Client: My target is a class I SAM-dependent methyltransferase from Streptomyces, or possibly one domain of it. Its surface mixes greasy and acidic side chains. How can a minibinder cover the first kind without stranding the second away from water?

The target sequence is: MIVVDGDHSAKGVRQDLQWAEEIAAPGAVVVLDDFGDPSWPGIKEALDEHLKDDTRFTYLGKAAHSAFLRAA

My starting binder is: GSLKEVEREIRNIIEKLYLAVRFLRERGIPPRFFRMILRFDEKALGIEGEAFARLLEEVASREFSKRGFDVDVVYDEETGRLIVFVRER

This is the structural model for those sequences.
């Protein structure tokens, strides 16, 4: 599948979240970079979609351009 | 990529690490350990990911050691990601 720049960024976020699900110890805080940039709205949308599904992560909030998650 | 651009990116990442510690403290979460996952663009910076990881680890360790944190940086070649591990002593 060929992904345009914005779509590629969203694809990247989905892959990062899948990887983070695998590596995070229970109770760990995971910080994702490049989150919340208004030039890349697909990044927030990808995280929102991930959090709707079966996930260990709870969204703690955003600071600057970083999203903060806690693994169960 | 110039050395100046590499230095600027390192400073940007260190600032994000400080913001992460502040964010966790403001919410009553002890910043005893966390991980920061960063995208890394070798082409944009003109430096190999492993080399950048070594530089970032050196600078961040110096900055955060003063504050009682250990910092380790891993470049995952398979995913093209930098993983920054921060642990309070």
């Amino acid at each position: 599948m060929i992904v345009v720049d914005g779509d590629h960024s969203a694809k990247g976020v989905r892959q990062d979240l899948q990887w983070a699900e695998e590596i995070a110890a229970p109770g760990a805080v995971v910080v994702l970079d490049d989150f919340g940039d208004p030039s890349w709205p697909g990044i927030k949308e990808a995280l929102d979609e991930h959090l709707k599904d079966d996930t260990r992560f709870t969204y703690l909030g955003k600071a600057a351009h970083s999203a903060f998650l806690r693994a169960a | 990529g110039s050395l100046k651009e590499v230095e600027r990116e390192i400073r940007n990442i260190i600032e994000k690490l400080y913001l992460a510690v502040r964010f966790l403290r403001e919410r009553g979460i002890p910043p005893r350990f966390f991980r920061m996952i960063l995208r890394f663009d070798e082409k944009a910076l003109g430096i190999e990911g492993e080399a950048f990881a070594r530089l970032l680890e050196e600078v961040a360790s110096r900055e955060f050691s003063k504050r009682g944190f250990d910092v380790d940086v891993v470049y995952d070649e398979e995913t093209g990601r930098l993983i920054v591990f921060v642990r309070e002593r």

Consultant: We can compare each variant with the best design so far. Every structure and outcome here is computed, and none is backed by experiment. Edits always refer to the binder. The starting design has no reliable pose, so its residues have no known contacts.

Client: Take the strand edits L38I, R39L and D76L. Does predicted binding retain, exceed or fall short of the starting level?

Consultant: It falls short. Two charges give way to leucines, but no dependable pose emerges to explain the drop.

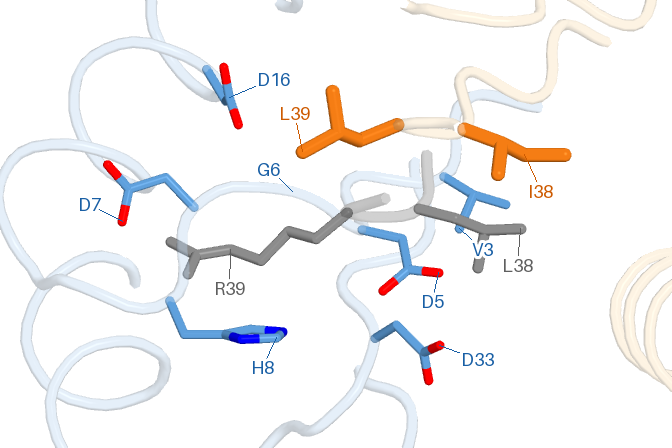
R39L and L38I near target H8, D16 and D33, with old side chains gray, new ones orange and target residues blue. Only one of the repeated predictions is pictured each time, with dashes for its possible hydrogen bonds; only those that persist from model to model count as bonds in the text.

Client: Do F23Y in the helix and R81N in the third strand compromise predicted recognition?

Consultant: Yes. The ring gains a hydroxyl and the strand loses a charge, and the placement remains uncertain.

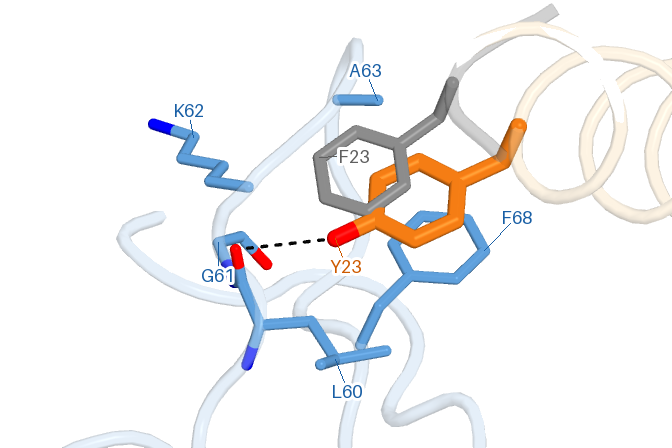
F23Y beside target L60, A63 and F68.

Client: Which direction does modelled binding move when F23Y comes with its helix neighbor L24M?

Consultant: Downward, again with no trustworthy pose. Tyrosine may be unwelcome at 23, but neither variant tests it alone.

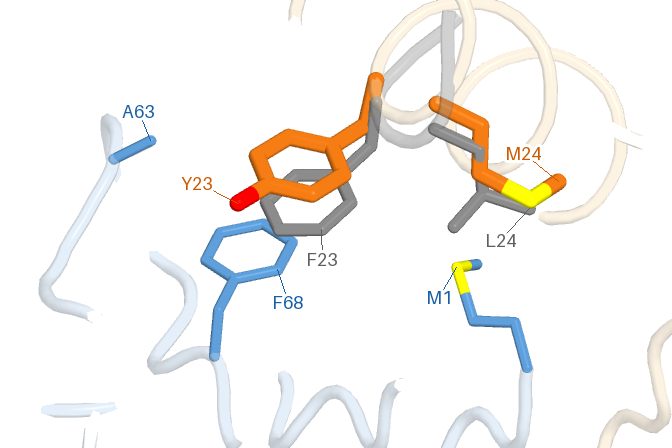
F23Y and L24M near target M1, A63 and F68, with the old binder laid onto the new pose.

Client: How does I29V in a loop, with I83F in the third strand, compare?

Consultant: It is predicted to fall short. One greasy side chain shrinks and another grows, without settling the binder anywhere.

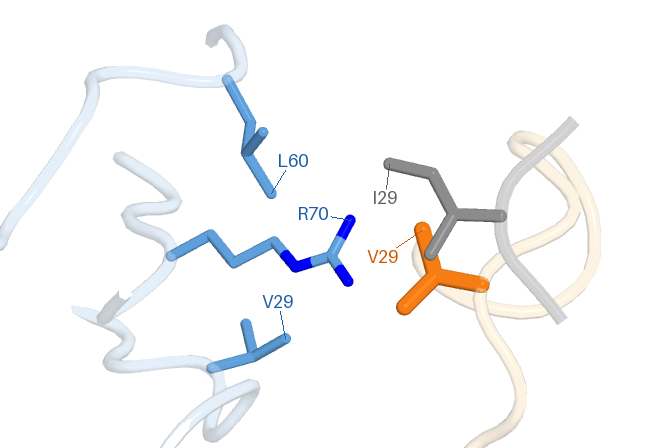
I29V near target V29, L60 and R70.

Client: Do L24A in the helix and M36F in the first strand hurt recognition?

Consultant: The prediction says they do. There are still no reliable contacts to assign blame with.

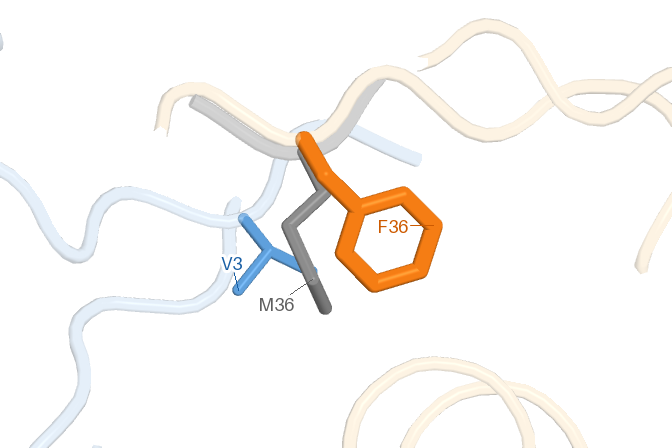
M36F near target V3, with the old binder laid onto the new pose.

Client: Which way do K16R in the helix and R39S in the first strand take it?

Consultant: Predicted binding goes down. The first edit keeps a positive charge and the second removes one, leaving the pose unresolved.

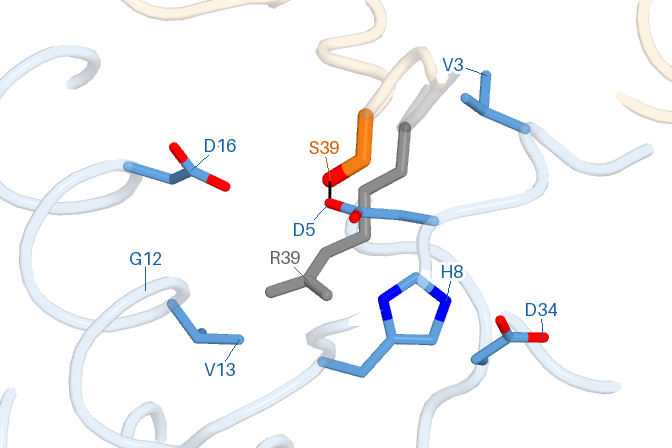
R39S near target H8, V13 and D16.

Client: Do the strand edits R35V and R81N match, beat or trail the start?

Consultant: They trail it in computed binding. Valine generally suits strands, but this pair yields no credible placement.

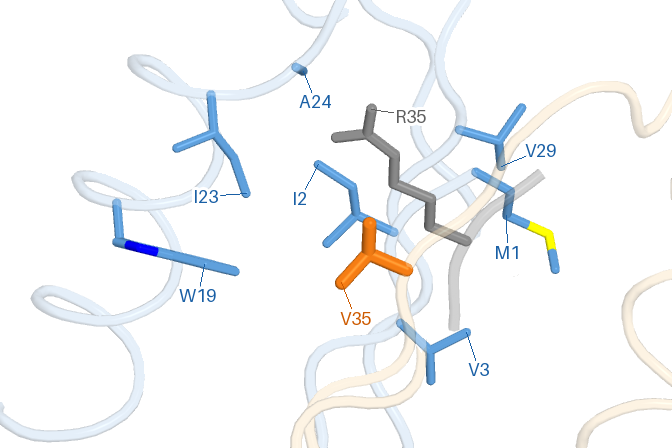
R35V near target W19, I23 and V29.

Client: Is recognition compromised by F34M, I37K and R39K, all in the first strand?

Consultant: As modelled, yes. The strand becomes less greasy, though without a firm pose I cannot call that the cause.

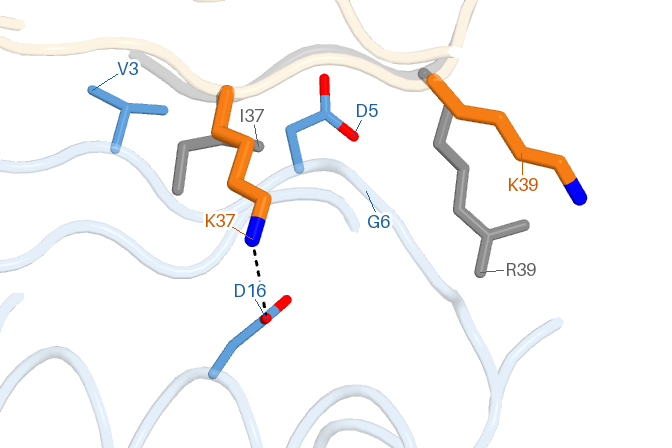
I37K and R39K near target D5 and D16, with the old binder laid onto the new pose.

Client: Where does binding go with T79R and G80S, where a loop enters the third strand?

Consultant: Upward, in the prediction, and this becomes the best design so far. A confident pose appears, with R79 against target W19 and S80 making no lasting contact. Arginine can lie along an aromatic ring, and replacing glycine may steady the backbone, so either could contribute.

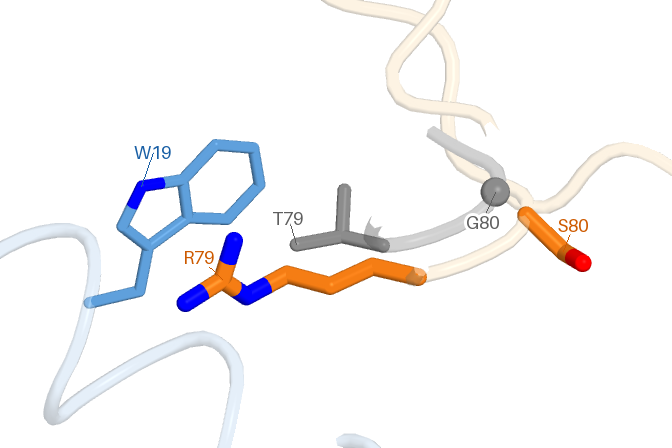
T79R and G80S near target W19.

Client: Building on that, consider R27M and F34W. Helix residue R27 grazes target L60, and strand residue F34 rests on target V29. Do they keep its binding?

Consultant: They are predicted to fall short, and the pose becomes unreliable. Tryptophan may be too bulky there, but the loss of arginine could also matter.

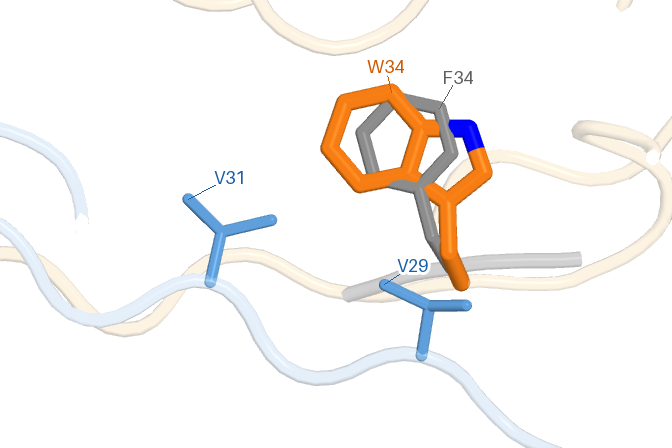
F34W near target V29 and V31, with the variant laid onto the earlier design's pose.

Client: Strand residue L38 touches target D33, while R81 lies against target W19 and D16, forming a salt bridge with the latter. Do L38F and R81L compromise recognition?

Consultant: Yes, predicted recognition suffers and the pose again dissolves. Leucine cannot pair with an acid, a plausible cost, though the larger ring at 38 may share the blame.

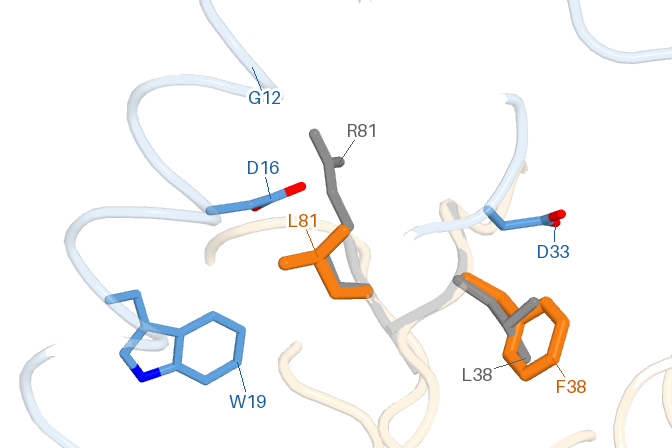
R81L and L38F near target D16, W19 and D33, with the variant laid onto the earlier design's pose.

Client: In the first strand, R35 hydrogen-bonds to the backbone of target I23, touches target V30, and pairs backbone to backbone with target V29 and V31. M36 touches target V31, and R39 hydrogen-bonds to target S9. Which direction with R35I, M36F and R39Y?

Consultant: Modelled binding rises, making this the best design so far. I35 loses the hydrogen bond to I23 but keeps the other contacts. F36 covers target V31 and D33, and Y39 meets target V4 and H8. Binder F33 joins the backbone pairing, and R79 leaves target W19 for a salt bridge with target D16. Strand-friendly, greasier residues probably suit this hydrophobic sheet edge, though no single edit is isolated.

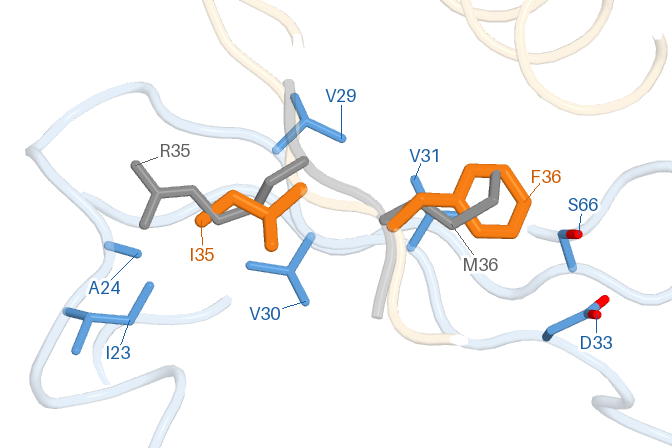
R35I and M36F along target V29, V30, V31 and D33.

Client: Now I37Y, F40M and R81H. I37 touches target D16 and L32 and pairs with the target strand, while F40 has no steady partner. R81 bonds to target D16 and the backbone of target D7. Better, level or worse?

Consultant: Worse, by prediction. Y37 keeps its contacts and adds target V30, which I35 loses, and M40 remains unengaged. H81 touches target G12 and hydrogen-bonds to D16, but the salt bridge and the D7 bond disappear. A shorter, mostly neutral histidine may serve this acidic patch less well.

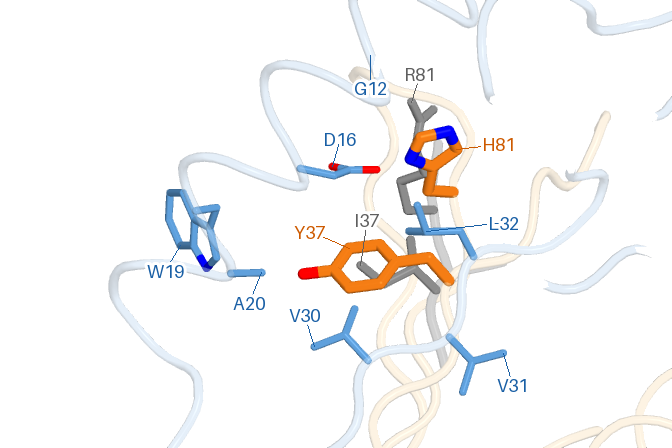
I37Y and R81H near target D16, V30 and L32.

Client: Helix residue F23 sits on target L60, G61, A63 and F68, and Y39 on target V4 and H8. Do F23M and Y39H compromise recognition?

Consultant: Yes, the predicted loss is large. M23 keeps only F68, and H39 just brushes target D5. A broad ring probably covers that hydrophobic patch better than a flexible chain, although both positions lose packing.

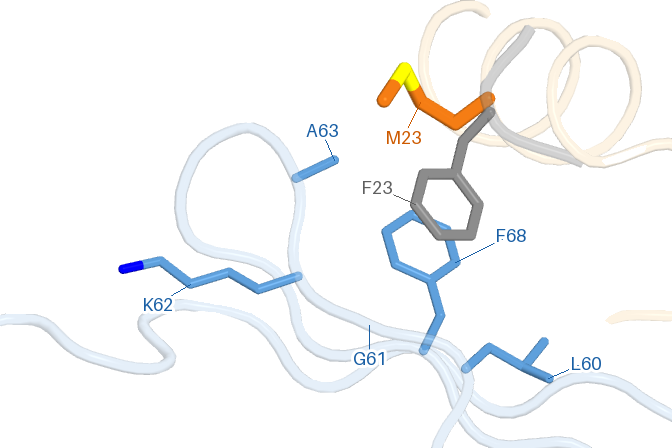
F23M against target L60, G61, A63 and F68.

Client: Which direction with E9I, R81K and L82F? Helix residue E9 and strand residue L82 have no steady contacts, and R81 holds target D7 and D16.

Consultant: Computed binding moves down. I9 and F82 find no partner. K81 keeps the D16 salt bridge but loses the bond to the D7 backbone, while Y39 gains a hydrogen bond to D16. Arginine's wider hydrogen-bonding reach may count alongside its charge, unless the other edits are responsible.

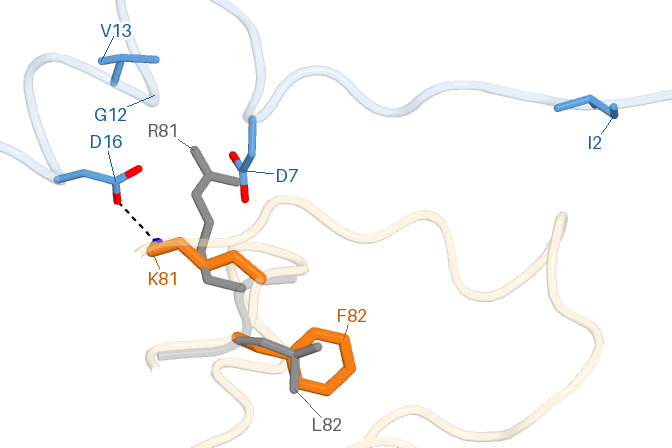
R81K and L82F near target D7, G12 and D16.

Client: F36 covers target V31 and D33, and Y39 target V4 and H8. Do F36L and Y39V retain, exceed or fall short of the best design so far?

Consultant: They roughly retain its predicted binding, so we keep F36 and Y39. L36 still touches V31, V39 still touches H8, and binder I37 picks up target W19. Rings appear optional here, which tentatively points to F23M in the earlier large loss, though histidine at 39 could be harmful in itself.

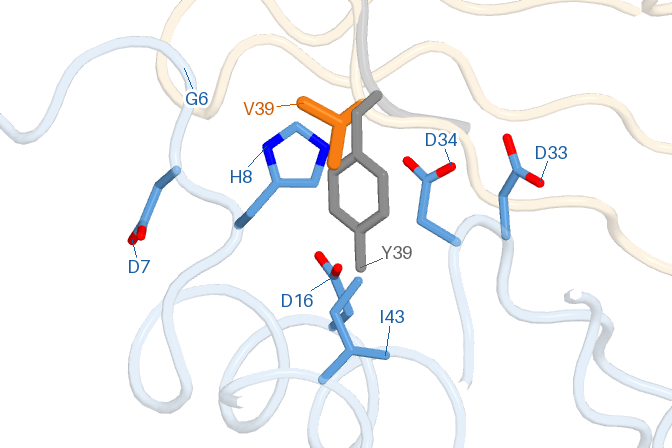
Y39V near target H8, D16 and I43.

Client: Strand residue D76 has no steady contact, and I83 leans on target W19. Do D76S and I83D compromise recognition?

Consultant: No, predicted recognition improves greatly, giving a new best design so far. S76 stays unengaged and D83 still touches W19, so the edited residues' contacts do not explain it. Elsewhere, Y39 gains target V13 and a hydrogen bond to target D16, while I37 leaves D16 and takes over target V30 from I35. Moving the negative charge may reseat the binder.

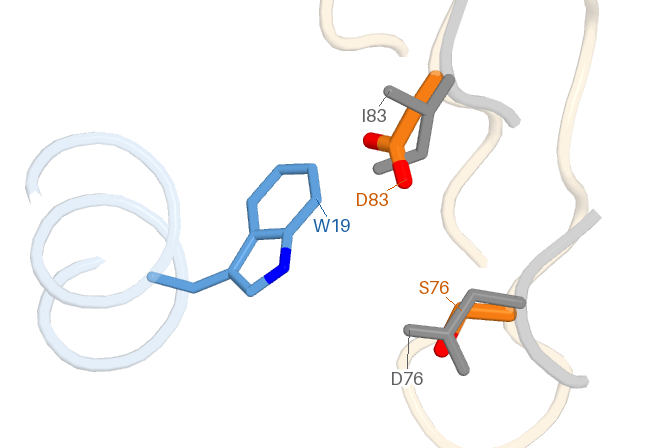
I83D and D76S near target W19.

Client: Which way does binding move with R11E and I13L, at helix positions with no steady target contact?

Consultant: Sharply down, in the prediction. Neither new residue engages the target, yet F36 loses target D33 and R79 loses its bonds to the backbone of target G6 and D7. The effect seems indirect, perhaps through altered helix packing or a charge reversal facing an acidic target.

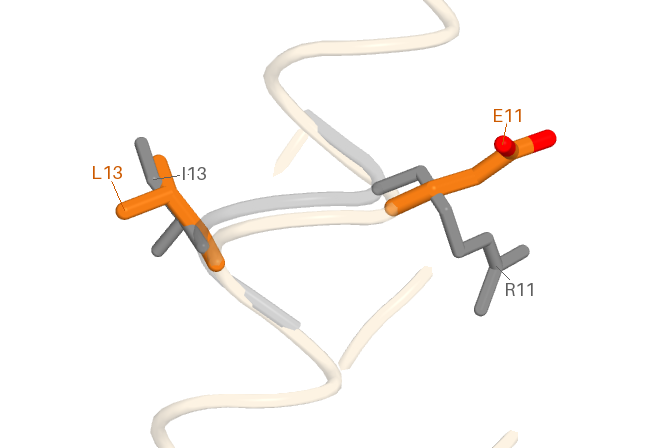
R11E and I13L, with no target residue close enough to draw.

Client: So which design comes out best overall?

Consultant: The one carrying R35I, M36F, R39Y, D76S, T79R, G80S and I83D. Its modelled interface is confident, and it is predicted to bind far better than the start.

Its sequence is: GSLKEVEREIRNIIEKLYLAVRFLRERGIPPRFFIFILYFDEKALGIEGEAFARLLEEVASREFSKRGFDVDVVYSEERSRLDVFVRER

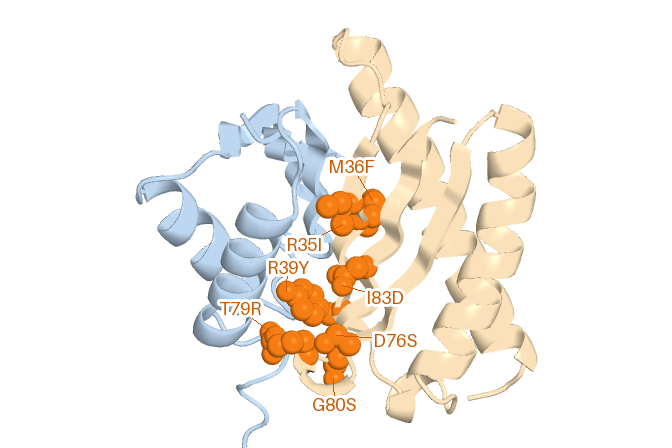
The whole final complex, with the target pale blue, the binder pale orange and side chains that differ from the start as orange spheres.

Client: What does this target want from a binder?

Consultant: The predictions favor a strand that extends its sheet. Binder F33, I35 and I37 pair with the backbone of target V29, V31 and D33, while hydrophobic side chains from 33 to 38 cover that edge. Positions 36 and 39 can be smaller hydrophobics, at least before the edits at 76 and 83.

The binder helix supplies a phenylalanine at 23 for target L60, G61, A63 and F68, flanked by L19, A20 and L24, with K16 pairing with target D33. Around target D16, the predictions favor arginines at 79 and 81, joined by the Y39 hydrogen bond, while S80 bonds to target D7. Binder R81, D83 and F85 cover target W19.

They argue against replacing F23 or R81, adding bulk at 34 or 38, and treating helix positions 11 and 13 as free because they lack contacts. Those edits all came with others, so each warning remains an inference.